The target is a putative gamma-glutamylcyclotransferase from Sordariales.

Target sequence: MPTNYLLEREEPKPDVYEPVYYFFYGTLMKPDILKGVLRLQTEPILRPANVYGYELTNWGQYKALIDGKPGVALAGCAYLVESLDHEYRLAKYETGAYTLKPCNIYFTDNPDGREDEEPTPGETFKYAGDAVALKEGRFDRVLWELQMGTRLPPAWGRGDEGGKTK

Starting minibinder sequence: SIIDLMSELFDIVVELMENGLTPAELARMYELADQIAAQGYGEIGRAAAAVADKVRNGEEVSLDEMYSVLFMLARTAERLERKAQQ

The predicted pose of the binder on its target:
Amino acid sequence: MPTNYLLEREEPKPDVYEPVYYFFYGTLMKPDILKGVLRLQTEPILRPANVYGYELTNWGQYKALIDGKPGVALAGCAYLVESLDHEYRLAKYETGAYTLKPCNIYFTDNPDGREDEEPTPGETFKYAGDAVALKEGRFDRVLWELQMGTRLPPAWGRGDEGGKTK
Amino acid sequence: SIIDLMSELFDIVVELMENGLTPAELARMYELADQIAAQGYGEIGRAAAAVADKVRNGEEVSLDEMYSVLFMLARTAERLERKAQQ
Repeated sequence: MPTNYLLEREEPKPDVYEPVYYFFYGTLMKPDILKGVLRLQTEPILRPANVYGYELTNWGQYKALIDGKPGVALAGCAYLVESLDHEYRLAKYETGAYTLKPCNIYFTDNPDGREDEEPTPGETFKYAGDAVALKEGRFDRVLWELQMGTRLPPAWGRGDEGGKTK
Repeated sequence: SIIDLMSELFDIVVELMENGLTPAELARMYELADQIAAQGYGEIGRAAAAVADKVRNGEEVSLDEMYSVLFMLARTAERLERKAQQ
């Protein structure tokens, strides 16, 4: 007896993506640049914030975020990124020069002018150090990770078996 | 597991990038896109299905489109692994 083929149990799970703050300290602090990179329809809202334990240095014409002394504030701003596509666009804009790192964001736009006492978890683009050199050929895990500023799970990637000798 | 599905989709996109896909691999790509979306990863599922649609239609898939899918998988897997360690 067919009970009811129309009662499919295909309840997709709710979307599990959680928007994430990205901390900016360079050109992406400029709303027009951020709007263009993300192809937004309206002016983005960037919130002033501090991070700690980092400092800026210069590498040629670019600012580079590097490790700094604990407790030293670095001012910048943060933007709430609402999709993986937008995260990719930011990484592509910063590709080759920076690595994504977790950071603790302390907003400073409170009505009393005080910095938040509790951080908000987020991400930032830390300078990678050396210029990225792209290699031709097959998928190269090391170069891809440098280019995209993220890490693959250890077992992923077709090129992980061989080709590391010379 | 969701990590296993994402790993398999990653490998298929790399295969597409290097060699193109067989009809069986294309069918599997659609299956993975659906399964990943059903687990709550709709943005990844839609991005993968859009790439698969271009392959099916004989359209060119840009390097940017393929890298976007790989990035989405990598970022998501990293976050899932981090949560599993808590």

All structures and effects on binding described here are computed predictions, and none has been measured.

The first trial, Glu18Asp + Glu43Arg, is a predicted loss against the starting design, which remains the baseline. The binder's Glu43, in helix 3, packs against the target's Ser83 and Leu84 and hydrogen-bonds to the backbone of Leu84 and Asp85. A carboxylate accepts hydrogen bonds from backbone amides, whereas arginine is a donor and cannot be expected to fill the same role. The binder's Glu18, in helix 1, only grazes the target's Arg138 and Phe139, so position 43 is the likelier cause. The variant has no reliable docked arrangement from which to confirm this.

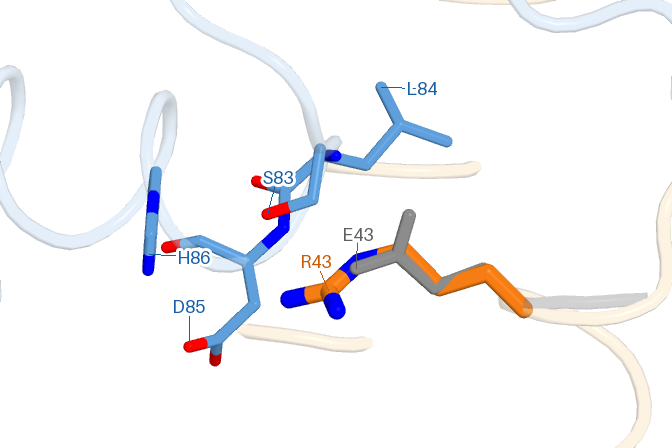
Glu43Arg overlaid on the baseline pose near the target's Ser83, Leu84 and Asp85, with the old side chain in gray, the new one in orange and target residues in blue. Here and below, any dashes link polar atoms that lie close in one sampled model; the description keeps to bonds found in a majority of the models.

The next trial, Glu43Lys + Asp64Gln, is inferior by the score and is set aside. Lysine again puts a positive donor where the binder's Glu43 meets the target's backbone. Asp64, in binder helix 4, packs against the target's Tyr88 and Lys92, hydrogen-bonds to the tyrosine and forms a salt bridge with the lysine. Glutamine can still make hydrogen bonds, but it is longer and uncharged. Either change could account for the uncertain placement of this variant.

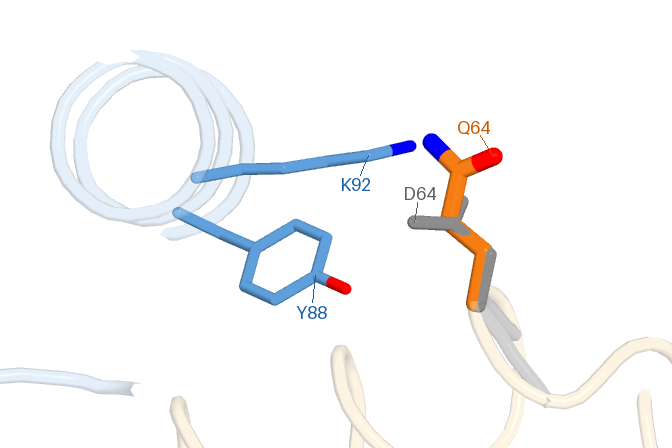
Asp64Gln superimposed on the baseline pose, beside the target's Tyr88 and Lys92.

Glu18Lys + Phe71Leu also brings a predicted loss. The binder's Phe71, in helix 4, lies against the target's Glu87, Tyr88, Ala91, Leu100, Met148 and Thr150. Leucine keeps the hydrophobic character but lacks the broad, flat face of the ring, and probably covers this surface less well. The charge reversal at the binder's peripheral position 18 may contribute too. No dependable pose emerges, and the baseline stands.

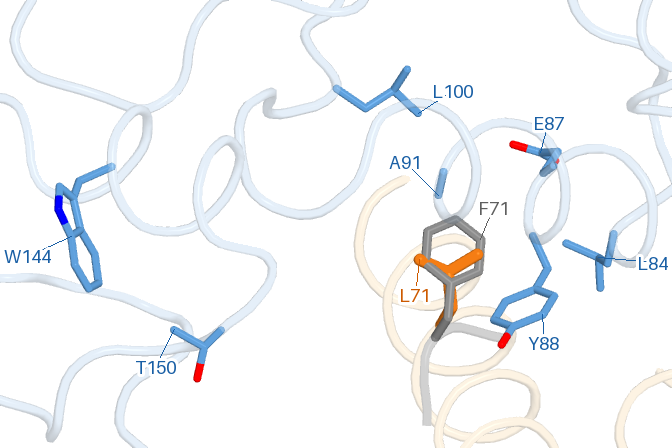
Phe71Leu among target residues that include Glu87, Tyr88, Ala91 and Leu100.

With Asp64Tyr + Leu73Met, the design is inferior by the score and its docking is unresolved. Tyrosine at binder position 64 removes the charge that pairs with the target's Lys92 and introduces a bulky ring next to Tyr88. The binder's Leu73, also in helix 4, rests on the target's Trp156, and methionine is a comparatively mild substitute. The lost aspartate is the more plausible explanation, although the two effects are not separated.

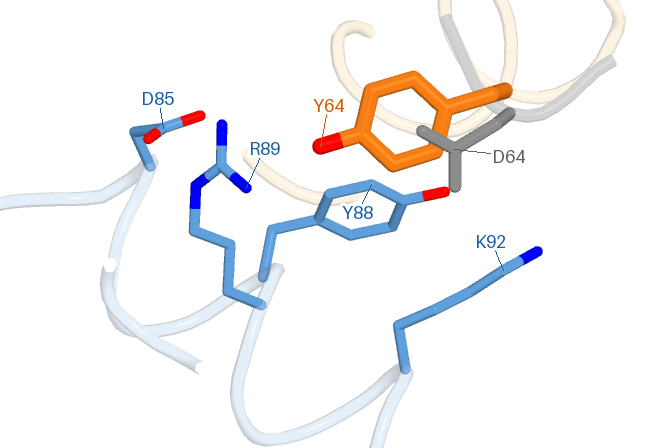
Asp64Tyr with the target's Asp85, Tyr88, Arg89 and Lys92.

A predicted loss follows from Phe71Val + Glu78Lys, and the starting design is again retained. Valine is much shorter than phenylalanine and is unlikely to reach across the target surface around Tyr88 and Ala91. Its branch close to the backbone also makes it less comfortable in a helix. Further along binder helix 4, Glu78 hydrogen-bonds to the target's Thr150, and lysine changes both the charge and the bonding role there. The model cannot place this variant with confidence.

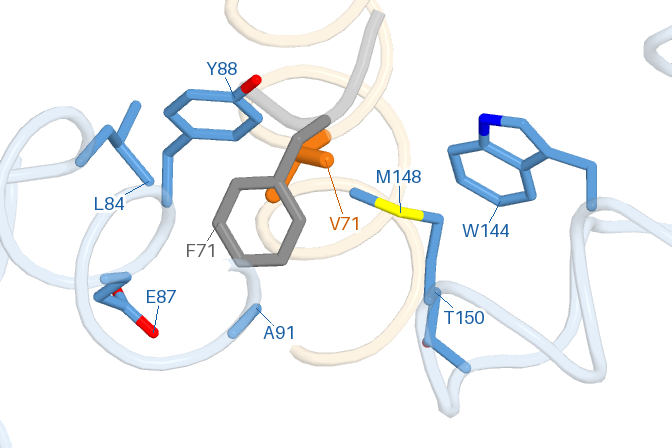
Phe71Val near the target's Glu87, Tyr88, Ala91, Met148 and Thr150.

The trial of Ala37Glu + Arg79Leu gives a predicted gain and becomes the baseline. Binder position 37, in helix 2, has no persistent contact with the target as either alanine or glutamate. In helix 4, Arg79 gives up a salt bridge with the target's Glu87, and the leucine finds no lasting partner. The binder shifts, however, and its Arg75 now packs against the target's Leu84, Glu87 and Glu123. The benefit may come from this reseating, with the long arginine side chain lying across a partly acidic surface. Neither replacement can be credited alone.

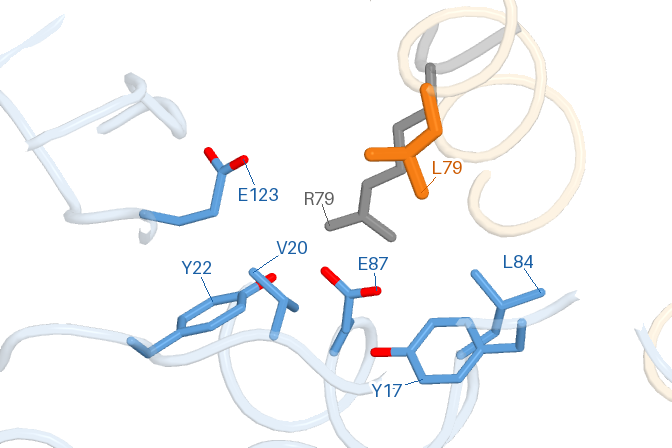
Arg79Leu with the target's Tyr17, Val20, Tyr22, Leu84, Glu87 and Glu123.

Against this baseline, Gly42Pro + Asp64Glu produces a large predicted loss and is discarded. The binder's Gly42, in helix 3, lightly brushes the target's Asp15, and proline would sharply restrict the backbone at this point. Glutamate at binder position 64 preserves the negative charge but adds a methylene group, which may misalign the hydrogen bond to the target's Tyr88 and the salt bridge to Lys92. With no credible pose and a proline introduced alongside, the cost of that extra length remains unknown.

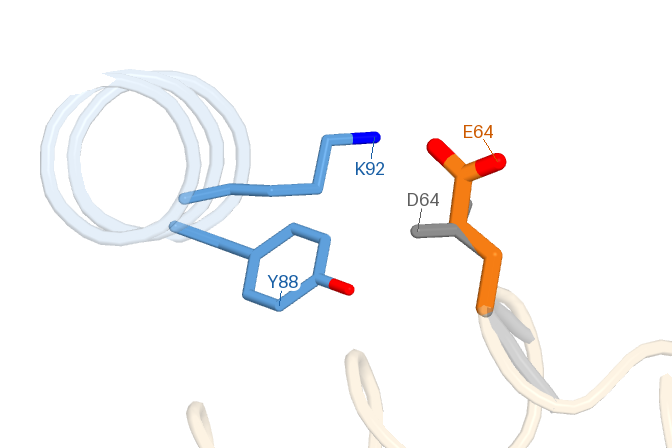
Asp64Glu laid over the baseline pose, with the target's Tyr88 and Lys92.

Gln39Asn + Thr76Ser is inferior by the score and is not kept. Each replacement removes one carbon from a polar side chain at the margin of the interface. In the baseline, Gln39 of binder helix 2 makes only glancing contact with the target's Lys13, as does Thr76 of helix 4 with the target's Leu84. These faint contacts do not explain why the variant loses a well-defined pose.

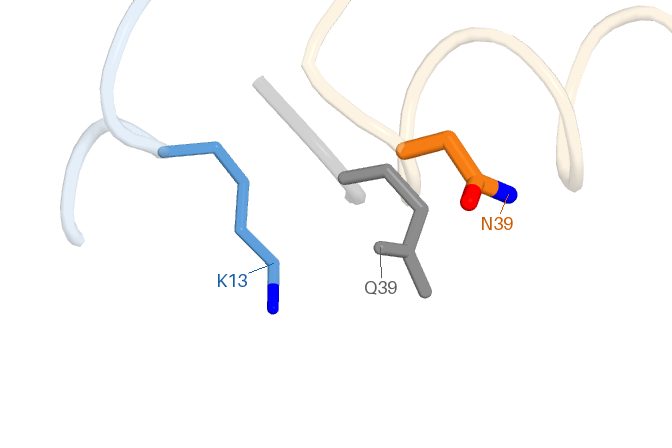
Gln39Asn beside the target's Lys13.

For Met17Asp + Met72Tyr, the predicted loss is large. The binder's Met72, in helix 4, packs against the target's Leu84 and Asp85. Its slender, flexible chain can adapt to a close fit that a rigid tyrosine ring may not tolerate. Met17 makes no regular contact with the target, but aspartate is a poor helix former and could unsettle binder helix 1. The docking is too uncertain to distinguish these possibilities, and both methionines stay.

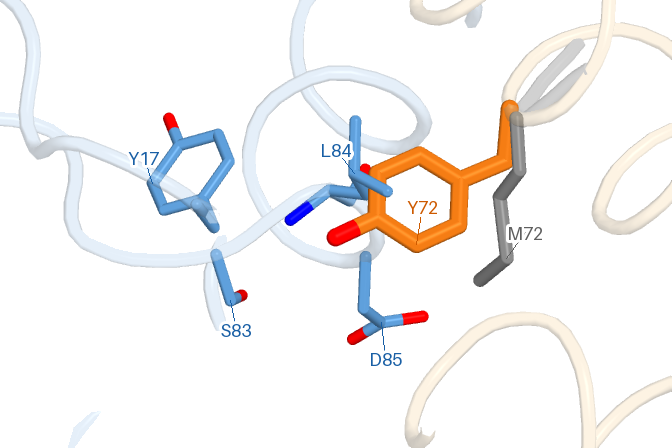
Met72Tyr overlaid on the baseline pose near the target's Tyr17, Ser83, Leu84 and Asp85.

Tyr67Phe + Phe71Val is far inferior by the score. In the baseline, the binder's Tyr67 packs on the target's Tyr88 and hydrogen-bonds to the backbone of Arg151. Phenylalanine retains the ring but has no hydroxyl for such a bond. One helical turn away, valine removes the binder ring that covers the target's Glu87, Tyr88 and Ala91. Altering two neighbors on the same face of helix 4 probably weakens its seating, and no convincing pose is found.

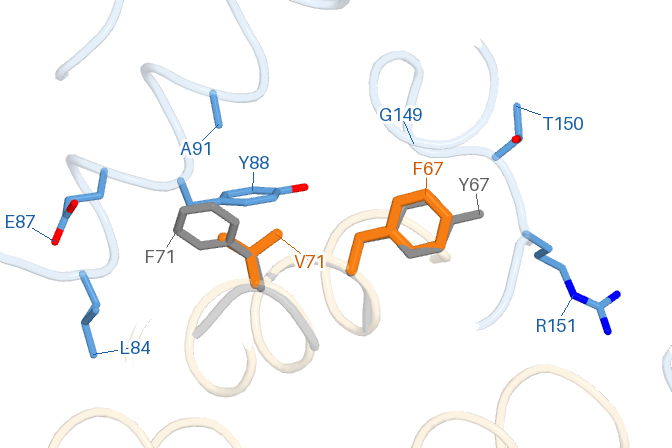
Tyr67Phe + Phe71Val superimposed on the baseline pose, with target residues including Glu87, Tyr88, Ala91 and Arg151.

Leu63Glu + Ala77Lys yields a large predicted gain, and both replacements are carried forward. Binder position 63, in helix 4, has no consistent target contact before or after. Position 77, in the same helix, packs on the target's Trp156 as both alanine and lysine. Lysine offers a longer hydrocarbon stem and a positive charge, both of which can suit an indole ring. Even so, the contacts are essentially unchanged and do not account for a gain of this size.

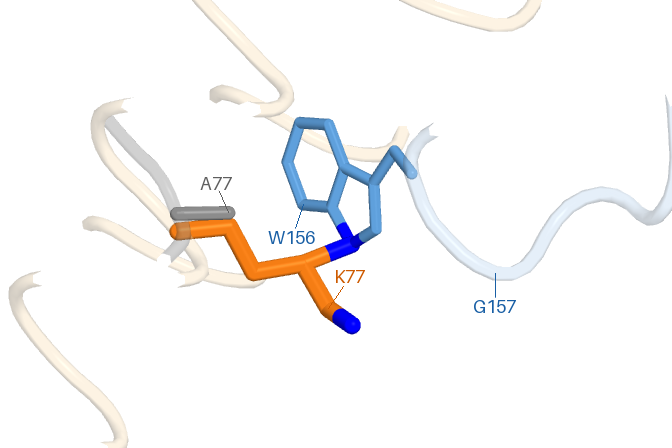
Ala77Lys beside the target's Trp156 and Gly157.

Compared with the updated baseline, Ala38Gln + Tyr67Leu is a predicted loss. Ala38 in binder helix 2 scarcely meets the target's Lys13, while glutamine hydrogen-bonds to the backbone of the target's Glu10. The binder shifts: its Asp34 and Arg46 form salt bridges with the target's Arg9 and Asp15, respectively, and its Gly42 makes a backbone hydrogen bond to Asp15.

Meanwhile, leucine at binder position 67 keeps the contact with the target's Tyr88 but loses the tyrosine's packing on Leu152 and Pro153, and the binder's Ser7 leaves the target's Trp156. The added polar contacts apparently fail to compensate for the lost packing, so the pair is dropped.

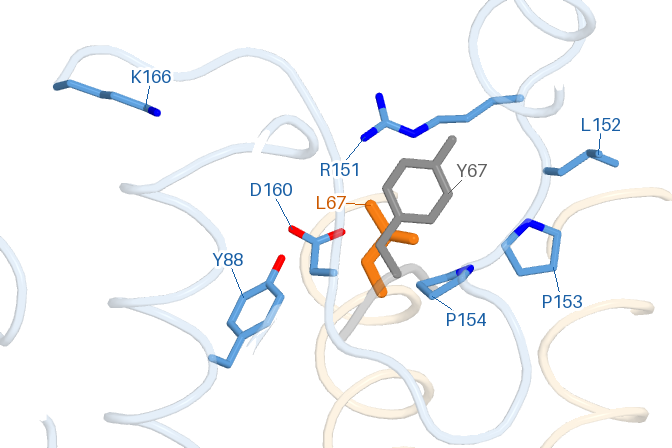
Tyr67Leu with target residues including Tyr88, Arg151, Leu152, Pro153 and Pro154.

The trial of Ser68Gln + Phe71Val ends in a large predicted loss. The binder's Ser68 sits against the target's Tyr88, between Asp64 and Phe71 on helix 4. Glutamine may crowd this close approach, while valine again withdraws the ring from the target's Glu87, Tyr88 and Ala91. The resulting placement is unreliable, and the baseline is unchanged.

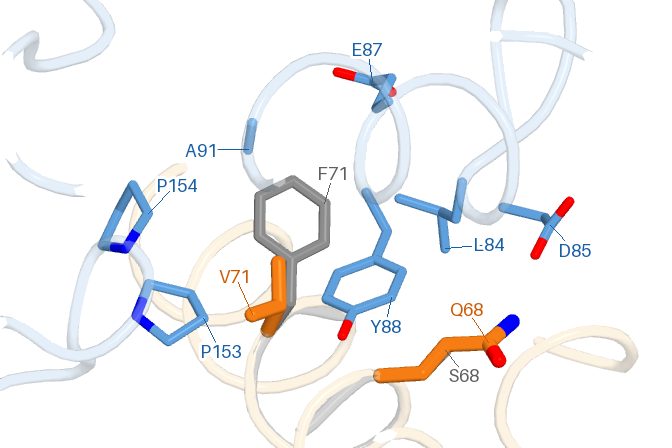
Ser68Gln + Phe71Val laid onto the baseline pose near the target's Leu84, Glu87, Tyr88 and Ala91.

Ala74Asp + Leu79Arg is superior by the score and becomes the baseline. In binder helix 4, Ala74 only skims the target's Pro154, Ala155 and Trp156, whereas the larger aspartate packs on Trp156. The binder's Met6 loses its own contact with that tryptophan.

At binder position 79, leucine hardly reaches the target's Glu123. The restored arginine hydrogen-bonds to the backbone of the target's Glu18 and packs against Glu18 and Val20, a different role from its original salt bridge with Glu87. Since both the removal and the return of this arginine accompany predicted gains, its value probably depends on the pose and on the other replacements present.

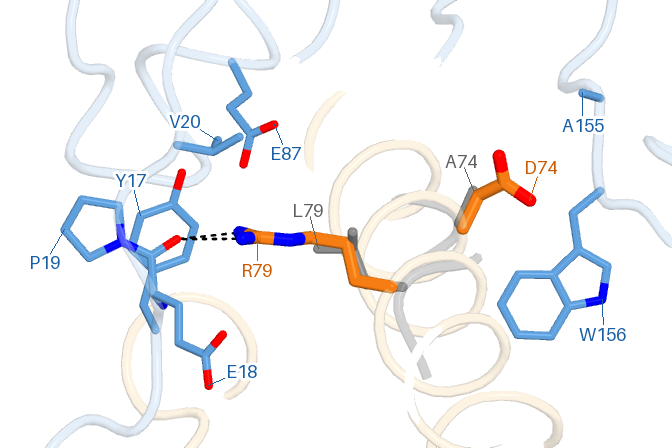
Ala74Asp + Leu79Arg with target residues including Glu18, Val20 and Trp156.

With Glu43Asp + Phe71Ile, the design is far inferior by the score and has no settled pose. Aspartate keeps the charge at binder position 43 but may be too short to reach the backbone of the target's Leu84 and Asp85. Isoleucine keeps position 71 hydrophobic but cannot reproduce a flat ring against the target's Glu87, Tyr88 and Ala91. Both changes preserve chemical class while altering shape, and either could be responsible.

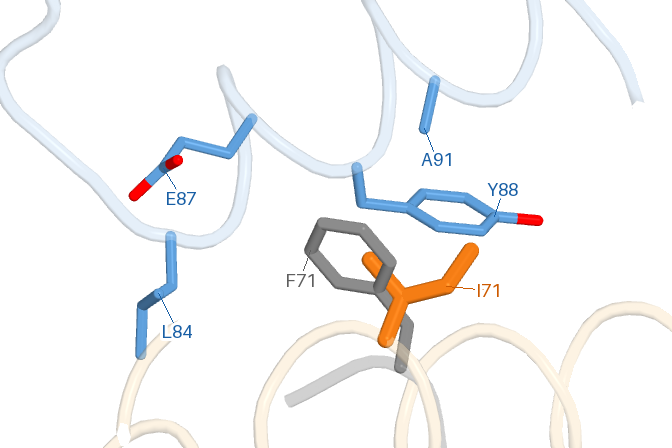
Phe71Ile with the target's Leu84, Glu87, Tyr88 and Ala91.

The best design overall is the baseline reached with Ala74Asp + Leu79Arg. It differs from the start by Ala37Glu + Leu63Glu + Ala74Asp + Ala77Lys, is far superior to it by the score, and has a confidently predicted interface.

Final sequence: SIIDLMSELFDIVVELMENGLTPAELARMYELADQIEAQGYGEIGRAAAAVADKVRNGEEVSEDEMYSVLFMLDRTKERLERKAQQ

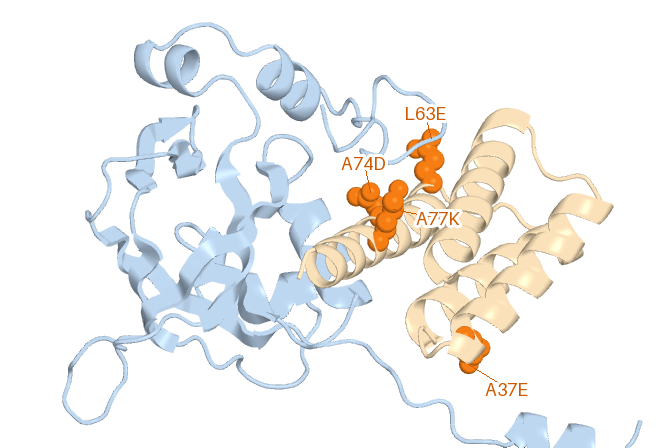
The whole final complex, with the target in pale blue, the binder in pale orange and the side chains that differ from the start as orange spheres.

The predictions favor a binder that lays helix 4 along the target's helical surface from Leu84 to Lys92. On the binder, this calls for aromatic rings at 67 and 71, a small serine at 68 and a short acid at 64, all meeting the target's Tyr88, with the acid also pairing with Lys92. The target's Leu84 takes packing from the binder's Ile44 and flexible Met72, while Glu43 reaches the adjoining target backbone. The binder's Gly40 and Tyr41 hold the target loop at Val16.

Around this center, the final model favors complementary charges. The binder's Arg75 pairs with the target's Glu87 and Glu123, Arg82 with Glu123, and Lys83 with Glu18, whose backbone also binds Arg79. The binder's Glu63 now forms a salt bridge with the target's Arg151, and its Asp74 rests on Trp156.

The predictions disfavor aliphatic side chains in place of the binder's rings at 67 and 71, a positive or shortened side chain at 43, and a longer or uncharged one at 64. Proline at 42 and extra bulk at 68 or 72 also appear only in predicted losses. Every replacement is tested with a partner, so these preferences are inferences, best supported at positions 43, 64 and 71, where several different substitutes all accompany a predicted loss.